# A minibinder along the strands of ribulose-phosphate 3-epimerase

A tyrosine on one strand of ribulose-phosphate 3-epimerase sits where two parts of a 78-residue minibinder meet: a binder strand runs beside it, and a long binder helix leans against it. Every structure and binding outcome described here is computed, and none comes from an experiment.

Target sequence: MPVAKISPSMLSCDFAFLAAEAKRMEKNGAEWLHLDVMDGHFVPNLTWGAPIIQAIRPHTEAYFAGGQMYTFHIEATEQPLALIKQIHEAGMQAGVAIKPKTSIDKVLSEVAENCDMILVMTVEPGFGGQSFMAECLPKVEALRRKYPNLDIEVDGGLSLETIDASADAGANVIVAGTGIFKAEKPDEVIATFKEKVNEAQKKFA

Starting binder: RRYPFSVPPGEEVFFLTALFRVRYGGRSIPVLVRHYFPETELDRRTGRDPAGILALLQEAAAENQVFLDGLAAEMARL

Predicted starting complex, target first:
Amino acid sequence: MPVAKISPSMLSCDFAFLAAEAKRMEKNGAEWLHLDVMDGHFVPNLTWGAPIIQAIRPHTEAYFAGGQMYTFHIEATEQPLALIKQIHEAGMQAGVAIKPKTSIDKVLSEVAENCDMILVMTVEPGFGGQSFMAECLPKVEALRRKYPNLDIEVDGGLSLETIDASADAGANVIVAGTGIFKAEKPDEVIATFKEKVNEAQKKFA
Amino acid sequence: RRYPFSVPPGEEVFFLTALFRVRYGGRSIPVLVRHYFPETELDRRTGRDPAGILALLQEAAAENQVFLDGLAAEMARL
């Protein structure tokens, strides 16, 4: 049975305080941190532009020895299984994301059976502050019913108001931005998310 | 708040994500780094081919290394 993994999205935090906020989120019980990078190399507008990124040094310990994961949108290629295989041959775990309007049929069989995580977006990628799209949750439920041990991630509009529906559908990896960073007590929000996810997972065991 | 970039009307956005383990002060935490690509840029860079997409993922991960090293150092200092 997969355990809850709460991943605060750092895009929603003040960049000037990023290191302090990252440490605070770890102390608040976050298992993963989520950084959104937008630079002039890949998107028109910058939050953390390439010069800032290139100026910061030196190494993190880069031996996530078999623990690194690459995630890609299923919509990015007509050959998702070949990409999963190549990611694995590179020594990485493979995650696959689907956009809100993408049918779960794109992933339910061969893709889900060969990847390490499925991300069901609950907003369209590229915009913050969007409203949670509950119509994406049947896809989460379909995945969880078929794959009790798969990591299933949701991202977009996660808050105390949407966590019950998301956890009940079977998601266990929760990405949240303002729902955590803007909360009066972020540690209590993270703890609540963990409790809701872990309790809901019992019904799929 | 919206993301700090804009996408032309009708253009879709994709992202590619890499997971890193950031070590600081004898501790560590997994960090997901996500790069956003307008659809036309993804097409141009990769041709939607698996090998091209993997190469782009590897390039994005390498570009983040300096930033993540700095983040780890600052987290250890605090």
């Amino acid at each position: 049975m997969p355990v809850a993994k709460i991943s605060p999205s750092m895009l929603s935090c003040d960049f000037a305080f990023l290191a302090a906020e990252a440490k605070r989120m770890e102390k608040n019980g976050a298992e993963w941190l989520h950084l959104d990078v937008m630079d002039g190399h890949f998107v028109p507008n910058l939050t953390w532009g390439a010069p800032i990124i290139q100026a910061i040094r030196p190494h993190t310990e880069a031996y996530f020895a078999g623990g690194q994961m690459y995630t890609f949108h299923i919509e990015a290629t007509e050959q998702p299984l070949a990409l999963i295989k190549q990611i694995h041959e590179a020594g990485m775990q493979a995650g696959v994301a689907i956009k809100p309007k993408t049918s779960i049929d794109k992933v339910l069989s061969e893709v889900a059976e060969n990847c390490d995580m499925i991300l069901v977006m609950t907003v369209e990628p590229g915009f913050g502050g969007q409203s949670f799209m509950a119509e994406c949750l049947p896809k989460v439920e379909a995945l969880r019913r078929k794959y009790p041990n798969l990591d299933i991630e949701v991202d977009g509009g996660l808050s105390l108001e949407t966590i019950d529906a998301s956890a009940d559908a079977g998601a266990n990896v929760i990405v949240a931005g303002t729902g955590i960073f803007k909360a009066e007590k972020p540690d209590e929000v993270i703890a609540t998310f963990k409790e809701k996810v872990n309790e809901a997972q019992k019904k799929f065991a | 708040r919206r993301y700090p970039f804009s996408v032309p009307p009708g253009e879709e956005v994709f992202f590619l994500t890499a997971l890193f383990r950031v070590r600081y002060g004898g501790r560590s935490i997994p960090v997901l780094v996500r790069h956003y690509f307008p659809e036309t840029e993804l097409d141009r860079r990769t041709g939607r081919d698996p090998a091209g997409i993997l190469a782009l993922l590897q390039e994005a991960a390498a570009e983040n290394q300096v930033f993540l090293d700095g983040l780890a150092a600052e987290m250890a200092r605090l």

That tyrosine is the target's Tyr70. In the starting model, the binder's first strand pairs with the target backbone at Met69 and Thr71, while its second strand follows target Leu33 to Val37. The binder's N-terminal loop lies near target Met38, Gly126 and Phe127, and its long second helix reaches from target Gln86 across to Ala19 and Lys23. Each design below is compared with its parent, meaning the best design so far, from which it is made.

## The loops, the long helix and the strands beside it

The first design carries S6D, in the binder's N-terminal loop. What this mutation does to predicted binding, relative to the parent, is essentially nothing. Neither serine nor aspartate keeps a lasting contact with the target, so the new charge has no evident partner. Some distant contacts shift, including a new backbone hydrogen bond between binder Arg23 and target Phe64, but the starting binder remains the parent.

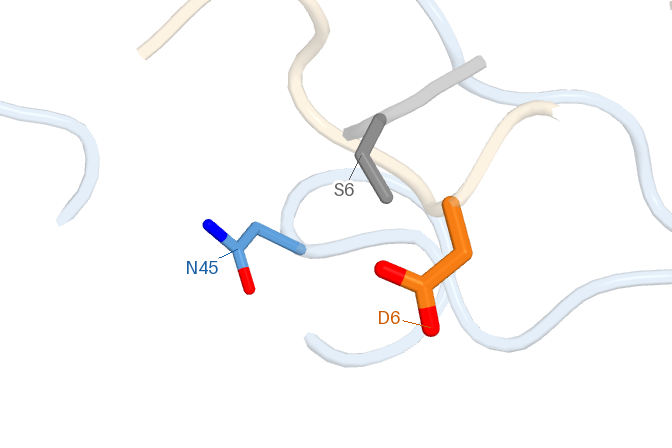
The binder's S6D mutation near target Asn45, with the old side chain in gray, the new one in orange and the target in blue. Here and below, any dashes link polar atoms that lie close in one sampled model; the discussion ignores those that don't recur across predictions.

In the D49A design, the binder's modelled hold on the target is unchanged. Binder Asp49, in the loop just before the long helix, only grazes target Gln79, and alanine makes no persistent contact. The carboxylate apparently contributes little to the interface, and the mutation is not kept.

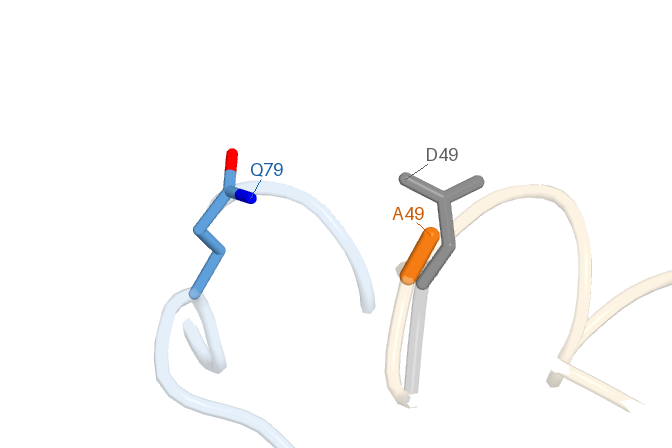
The binder's D49A mutation beside target Gln79.

The G70P design shows unchanged binding in the prediction. Binder Gly70, within the long helix, just brushes target Ile56, whereas the proline ring rests against both Ile56 and the target's Phe15. Proline also lacks the amide hydrogen that a helix normally uses for hydrogen bonding, so strain may offset the added nonpolar contact. Glycine stays.

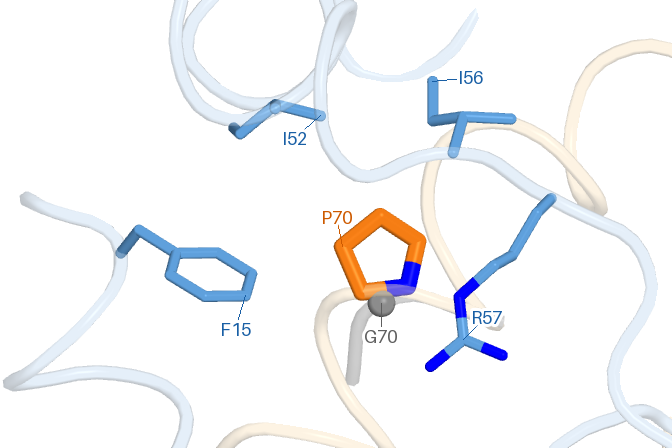
The binder's G70P mutation with target Phe15, Ile52, Ile56 and Arg57.

Versus the parent, F15Q is predicted to bind equally well. The binder's Phe15, on the first strand, nestles among target His73, Ala97, Leu119, Met121 and Pro125, and glutamine retains only His73. Withdrawing an aromatic ring from such a hydrophobic patch would ordinarily be costly. A new salt bridge between binder Arg34 and target Asp36 might compensate, though the contacts do not settle this. The parent keeps its phenylalanine.

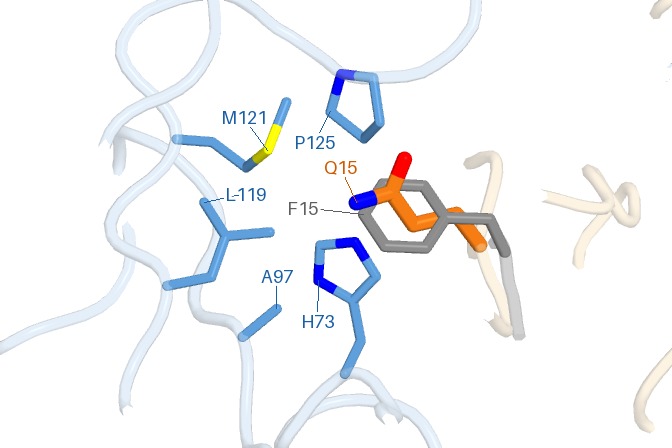
The binder's F15Q mutation among target His73, Ala97, Leu119, Met121 and Pro125.

With I29R and L54Y together, the predicted interface is likely as good as the parent's. On the second strand, binder Ile29 touches target Glu26, Glu31 and Leu33; arginine gives up the latter two and forms a salt bridge with Glu26. On the long helix, tyrosine keeps the contacts of binder Leu54 with target Tyr70 and Gln86 and extends to Leu83, Ile87, Ala90 and Met92. The mutations could each be neutral or could cancel, and neither is carried forward.

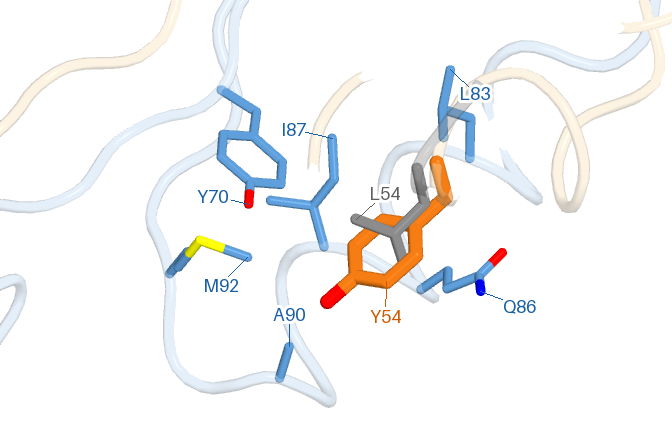
The binder's L54Y mutation with target Tyr70, Leu83, Gln86, Ile87, Ala90 and Met92.

What L57H does to computed binding is essentially nothing. Binder Leu57 lies on the long helix against target Tyr70, and histidine keeps that contact, although binder Leu16 loses touch with target Phe72. A flat imidazole ring can plausibly stand in for leucine beside a tyrosine, despite being more polar. The parent stays as it is.

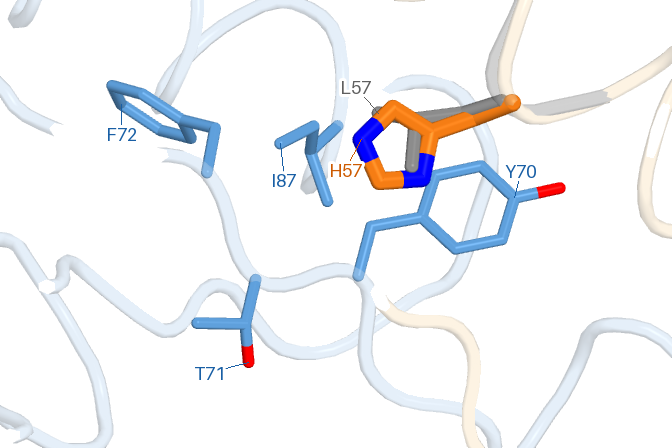
The binder's L57H mutation near target Tyr70, Thr71, Phe72 and Ile87.

## Around the target's Met38 and Phe42

In the design combining P4L and S6D, the binder's predicted hold on the target is stronger. Binder Pro4 touches only target Met38. Leucine keeps that contact, spreads along target Gly126, Phe127 and Gly128, and forms a backbone hydrogen bond with Gly126. Binder Arg2 gains a backbone bond to target Gly128, while binder Asp6 still has no stable partner.

Unlike proline, leucine has an amide hydrogen to donate and a freer backbone, which may let the two loops align. Since S6D alone is neutral, P4L is the likelier contributor, but it is not tested alone and the pair may cooperate. Both mutations pass into the new parent.

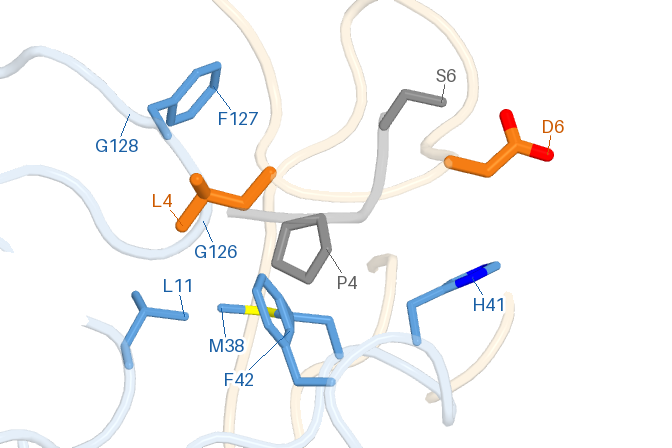
The binder's P4L and S6D mutations, with the old binder laid onto the new pose, near target Met38, Gly126, Phe127 and Gly128.

The N64D design shows better binding in the prediction. Binder Asn64, midway along the long helix, has no lasting target contact, and aspartate merely skims target Phe42, which does not explain the gain. Elsewhere, binder Asp6 acquires a backbone hydrogen bond to target Asp39, and binder Arg23 a salt bridge to target Glu61, while the first strand loses contacts with target Gly67 and Gln68. The effect may therefore be indirect, through how the binder settles. N64D joins the parent.

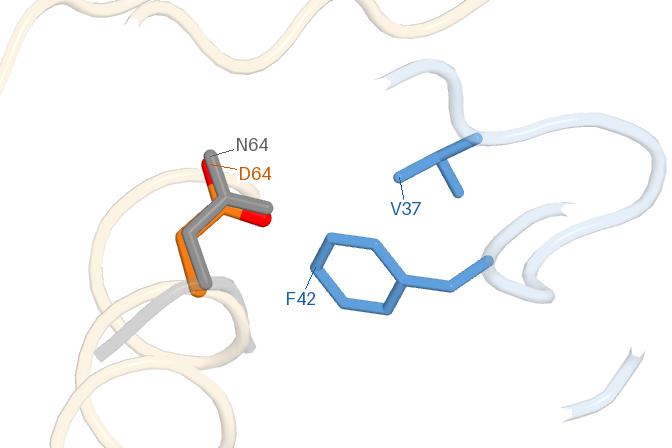
The binder's N64D mutation near target Val37 and Phe42.

## The chain ends and the paired strands

Versus this parent, L78D is expected to bind equally well. The binder's C-terminal Leu78 rests on Ala19 and Ala20 of a target helix, whereas aspartate forms a salt bridge with target Lys23. Exchanging a small hydrophobic contact for an ion pair seems an even trade at the end of the chain, and leucine is retained.

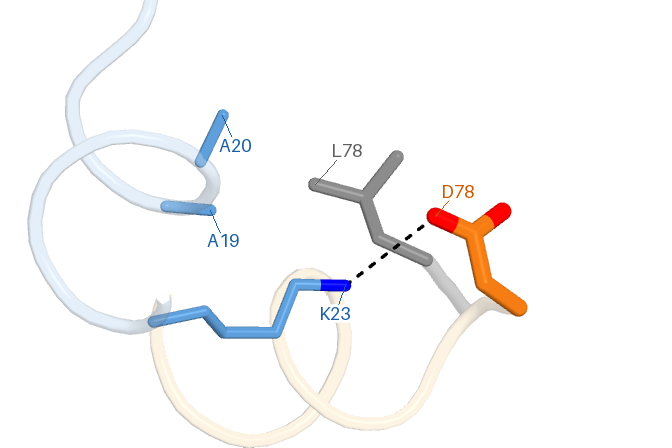
The binder's L78D mutation beside target Ala19, Ala20 and Lys23.

For R21I with I29V, the modelled interface is likely on a par with the parent's. Binder Arg21, on the first strand, has only glancing contacts with target Glu61, Tyr63 and Gln68. Isoleucine settles against Gln68 and makes a backbone hydrogen bond with target Gly66. On the second strand, valine preserves the contacts of binder Ile29 with target Glu26 and Leu33. Both new residues are beta-branched and suit strands, but together they bring no net advantage and are not kept.

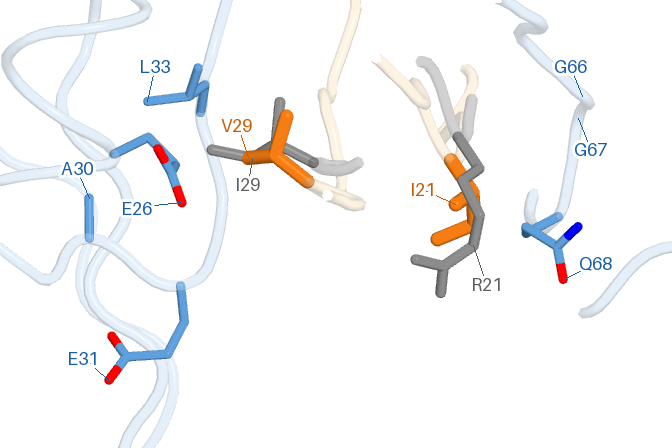
The binder's R21I and I29V mutations with target residues including Glu26, Leu33, Gly66 and Gln68.

The effect of F14T on predicted binding is essentially nil. Binder Phe14, early in the first strand, covers target His73, Glu75 and Ala76, while the smaller threonine only just reaches target His73 and Lys99. A salt bridge appears between binder Glu39 and target Lys99. Either it makes up for the missing ring or the ring contributes little to begin with. The parent is unchanged.

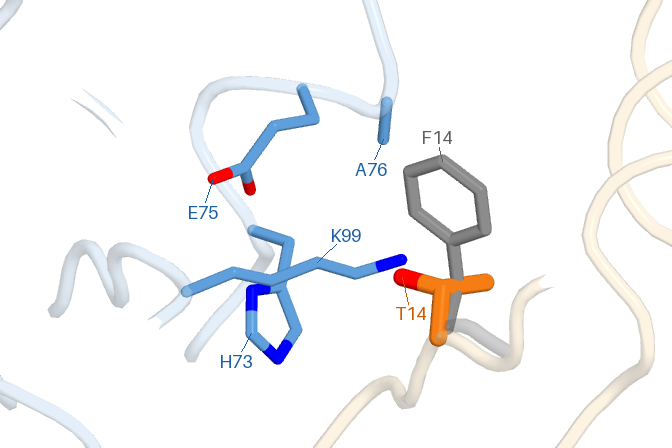
The binder's F14T mutation near target His73, Glu75, Ala76 and Lys99.

In the F5H design, the binder's computed hold on the target is weaker. Binder Phe5, in the N-terminal loop, lies against target Met38 and Asp39. Histidine stays with Asp39 and adds a backbone hydrogen bond to it, but leaves Met38. Binder Tyr3 picks up contacts, yet the backbone bonds from binder Arg2 and Leu4 to target Gly128 and Gly126 disappear. A reasonable inference is that a nonpolar ring against methionine positions the whole loop, and that polar histidine does this less well. Phe5 stays.

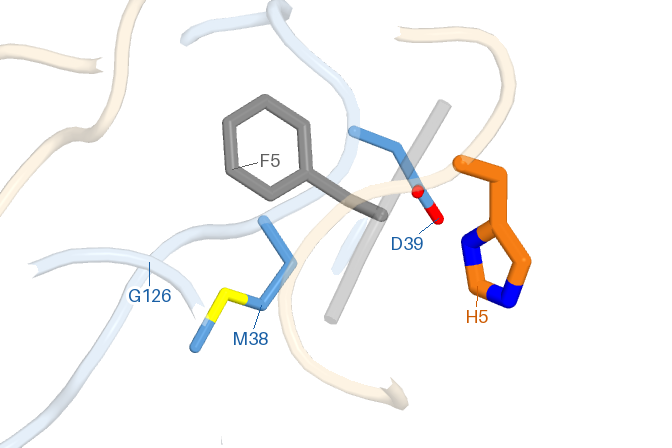
The binder's F5H mutation with target Met38, Asp39 and Gly126.

The F20Y design shows unchanged binding in the model. Binder Phe20, on the first strand, meets target Phe64, and tyrosine keeps this aromatic contact while also reaching target Gly67. Backbone pairing grows nearby, but binder Gln58 and Ala61 lose contact with target Tyr70. The hydroxyl seems to be accommodated without net benefit, and the mutation is left behind.

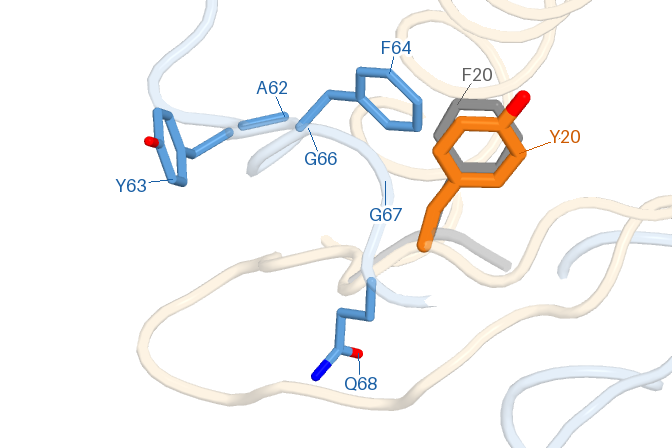
The binder's F20Y mutation near target Tyr63, Phe64, Gly66, Gly67 and Gln68.

Versus the parent, P30M is predicted to bind better. Binder Pro30, on the second strand, sits against target Trp32 and shares a backbone hydrogen bond with target Leu33. Methionine keeps both, adds a backbone bond with target Glu31 and reaches target Gln68. Binder Leu19 also regains its backbone bond with Gln68.

Proline interrupts strand pairing because its nitrogen cannot donate a hydrogen bond, so replacing it probably lets the pairing extend. The long, flexible methionine side chain may help too, and this design cannot separate the two effects. P30M is carried forward.

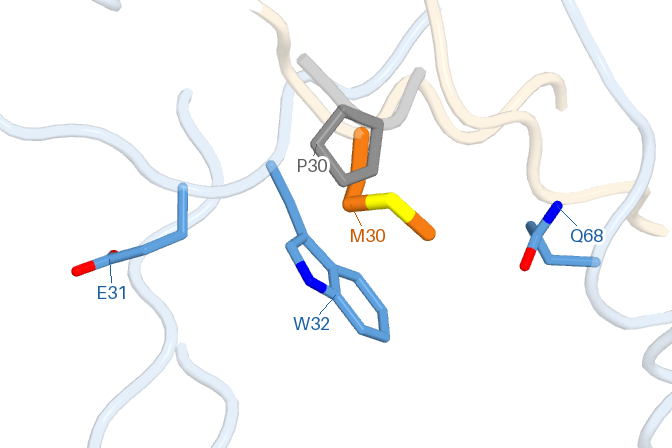
The binder's P30M mutation with target Glu31, Trp32 and Gln68.

For L32I, the predicted interface is likely equal to that of the new parent. Leucine and isoleucine at this second-strand position both touch target Trp32 and His34, and both pair with the backbone of target Leu33 and Leu35. Moving the branch point of a similarly sized hydrophobic side chain seems to matter little here, so binder Leu32 remains.

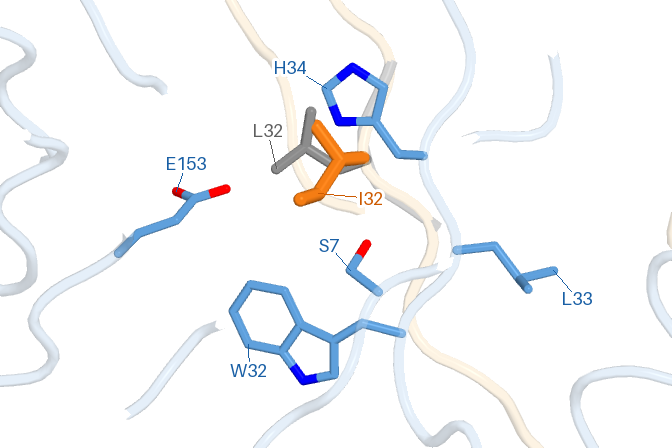
The binder's L32I mutation with target residues including Trp32, Leu33 and His34.

What D6F and M75G together do to predicted binding is reduce it. In the parent, binder Asp6 makes a backbone hydrogen bond to target Asp39, whereas phenylalanine finds no regular contact. Binder Met75, near the end of the long helix, lies across target Ala19, Ala22 and Lys23, and glycine keeps only the backbone bond to Lys23. Glycine removes nonpolar surface and tends to loosen helices, which could account for the decline, but the loop mutation may share the blame. Neither is kept.

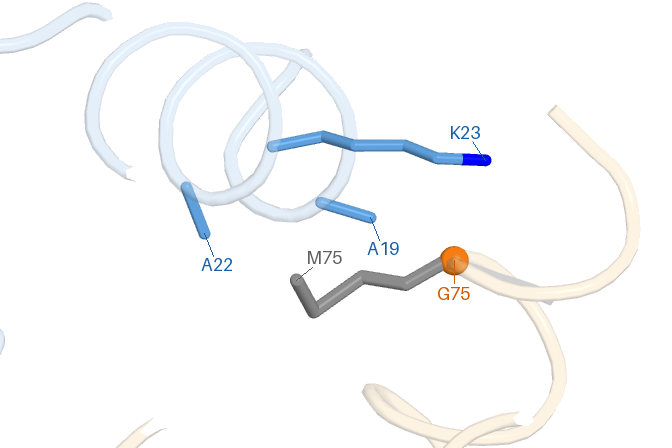
The binder's M75G mutation beside target Ala19, Ala22 and Lys23.

In the L78F design, the binder's modelled hold on the target is unchanged. Phenylalanine preserves the backbone hydrogen bond from binder Leu78 to target Lys23, but leans on that lysine instead of target Ala19 and Ala20. As with aspartate here, one contact replaces another, suggesting a permissive position. The parent keeps leucine.

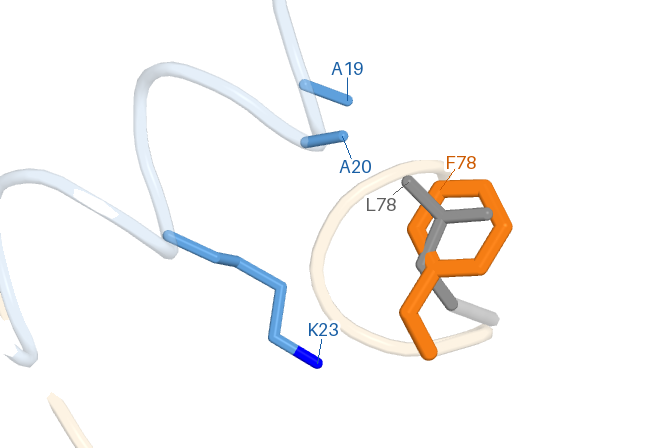
The binder's L78F mutation beside target Ala19, Ala20 and Lys23.

## The whole interface

The best design of the series carries P4L, S6D, P30M and N64D, and is predicted to bind far better than the starting binder, with a confidently modelled interface.

Its sequence: RRYLFDVPPGEEVFFLTALFRVRYGGRSIMVLVRHYFPETELDRRTGRDPAGILALLQEAAAEDQVFLDGLAAEMARL

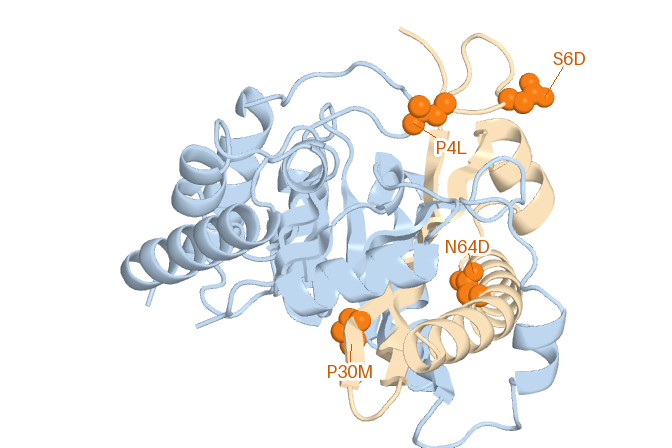
The whole final complex, with the target in pale blue, the binder in pale orange and the side chains that differ from the start as orange spheres.

The predictions favor a binder that offers its backbone to this target. Its first strand pairs along target Phe64 to Thr71, its second along Glu31 to Val37, and its N-terminal loop with Gly126 and Gly128. At binder positions 4 and 30, the favored designs have leucine and methionine, hydrophobic residues with an amide hydrogen available. Position 5 favors phenylalanine against target Met38. Aspartate is preferred to asparagine at position 64 for reasons that remain unclear, while binder Asp6 has no demonstrated benefit of its own.

The long helix covers target Tyr70 with binder Leu54, Leu57, Gln58 and Ala61, then lays nonpolar Met75 against target Ala19 and Ala22. Binder positions 14, 15, 20, 32, 57 and 78 all touch the target yet tolerate the individual replacements tried, so contact alone is a poor guide to importance. What the predictions disfavor is proline where the backbone could pair with the target, histidine in place of binder Phe5, and the combination of phenylalanine at position 6 with glycine at position 75.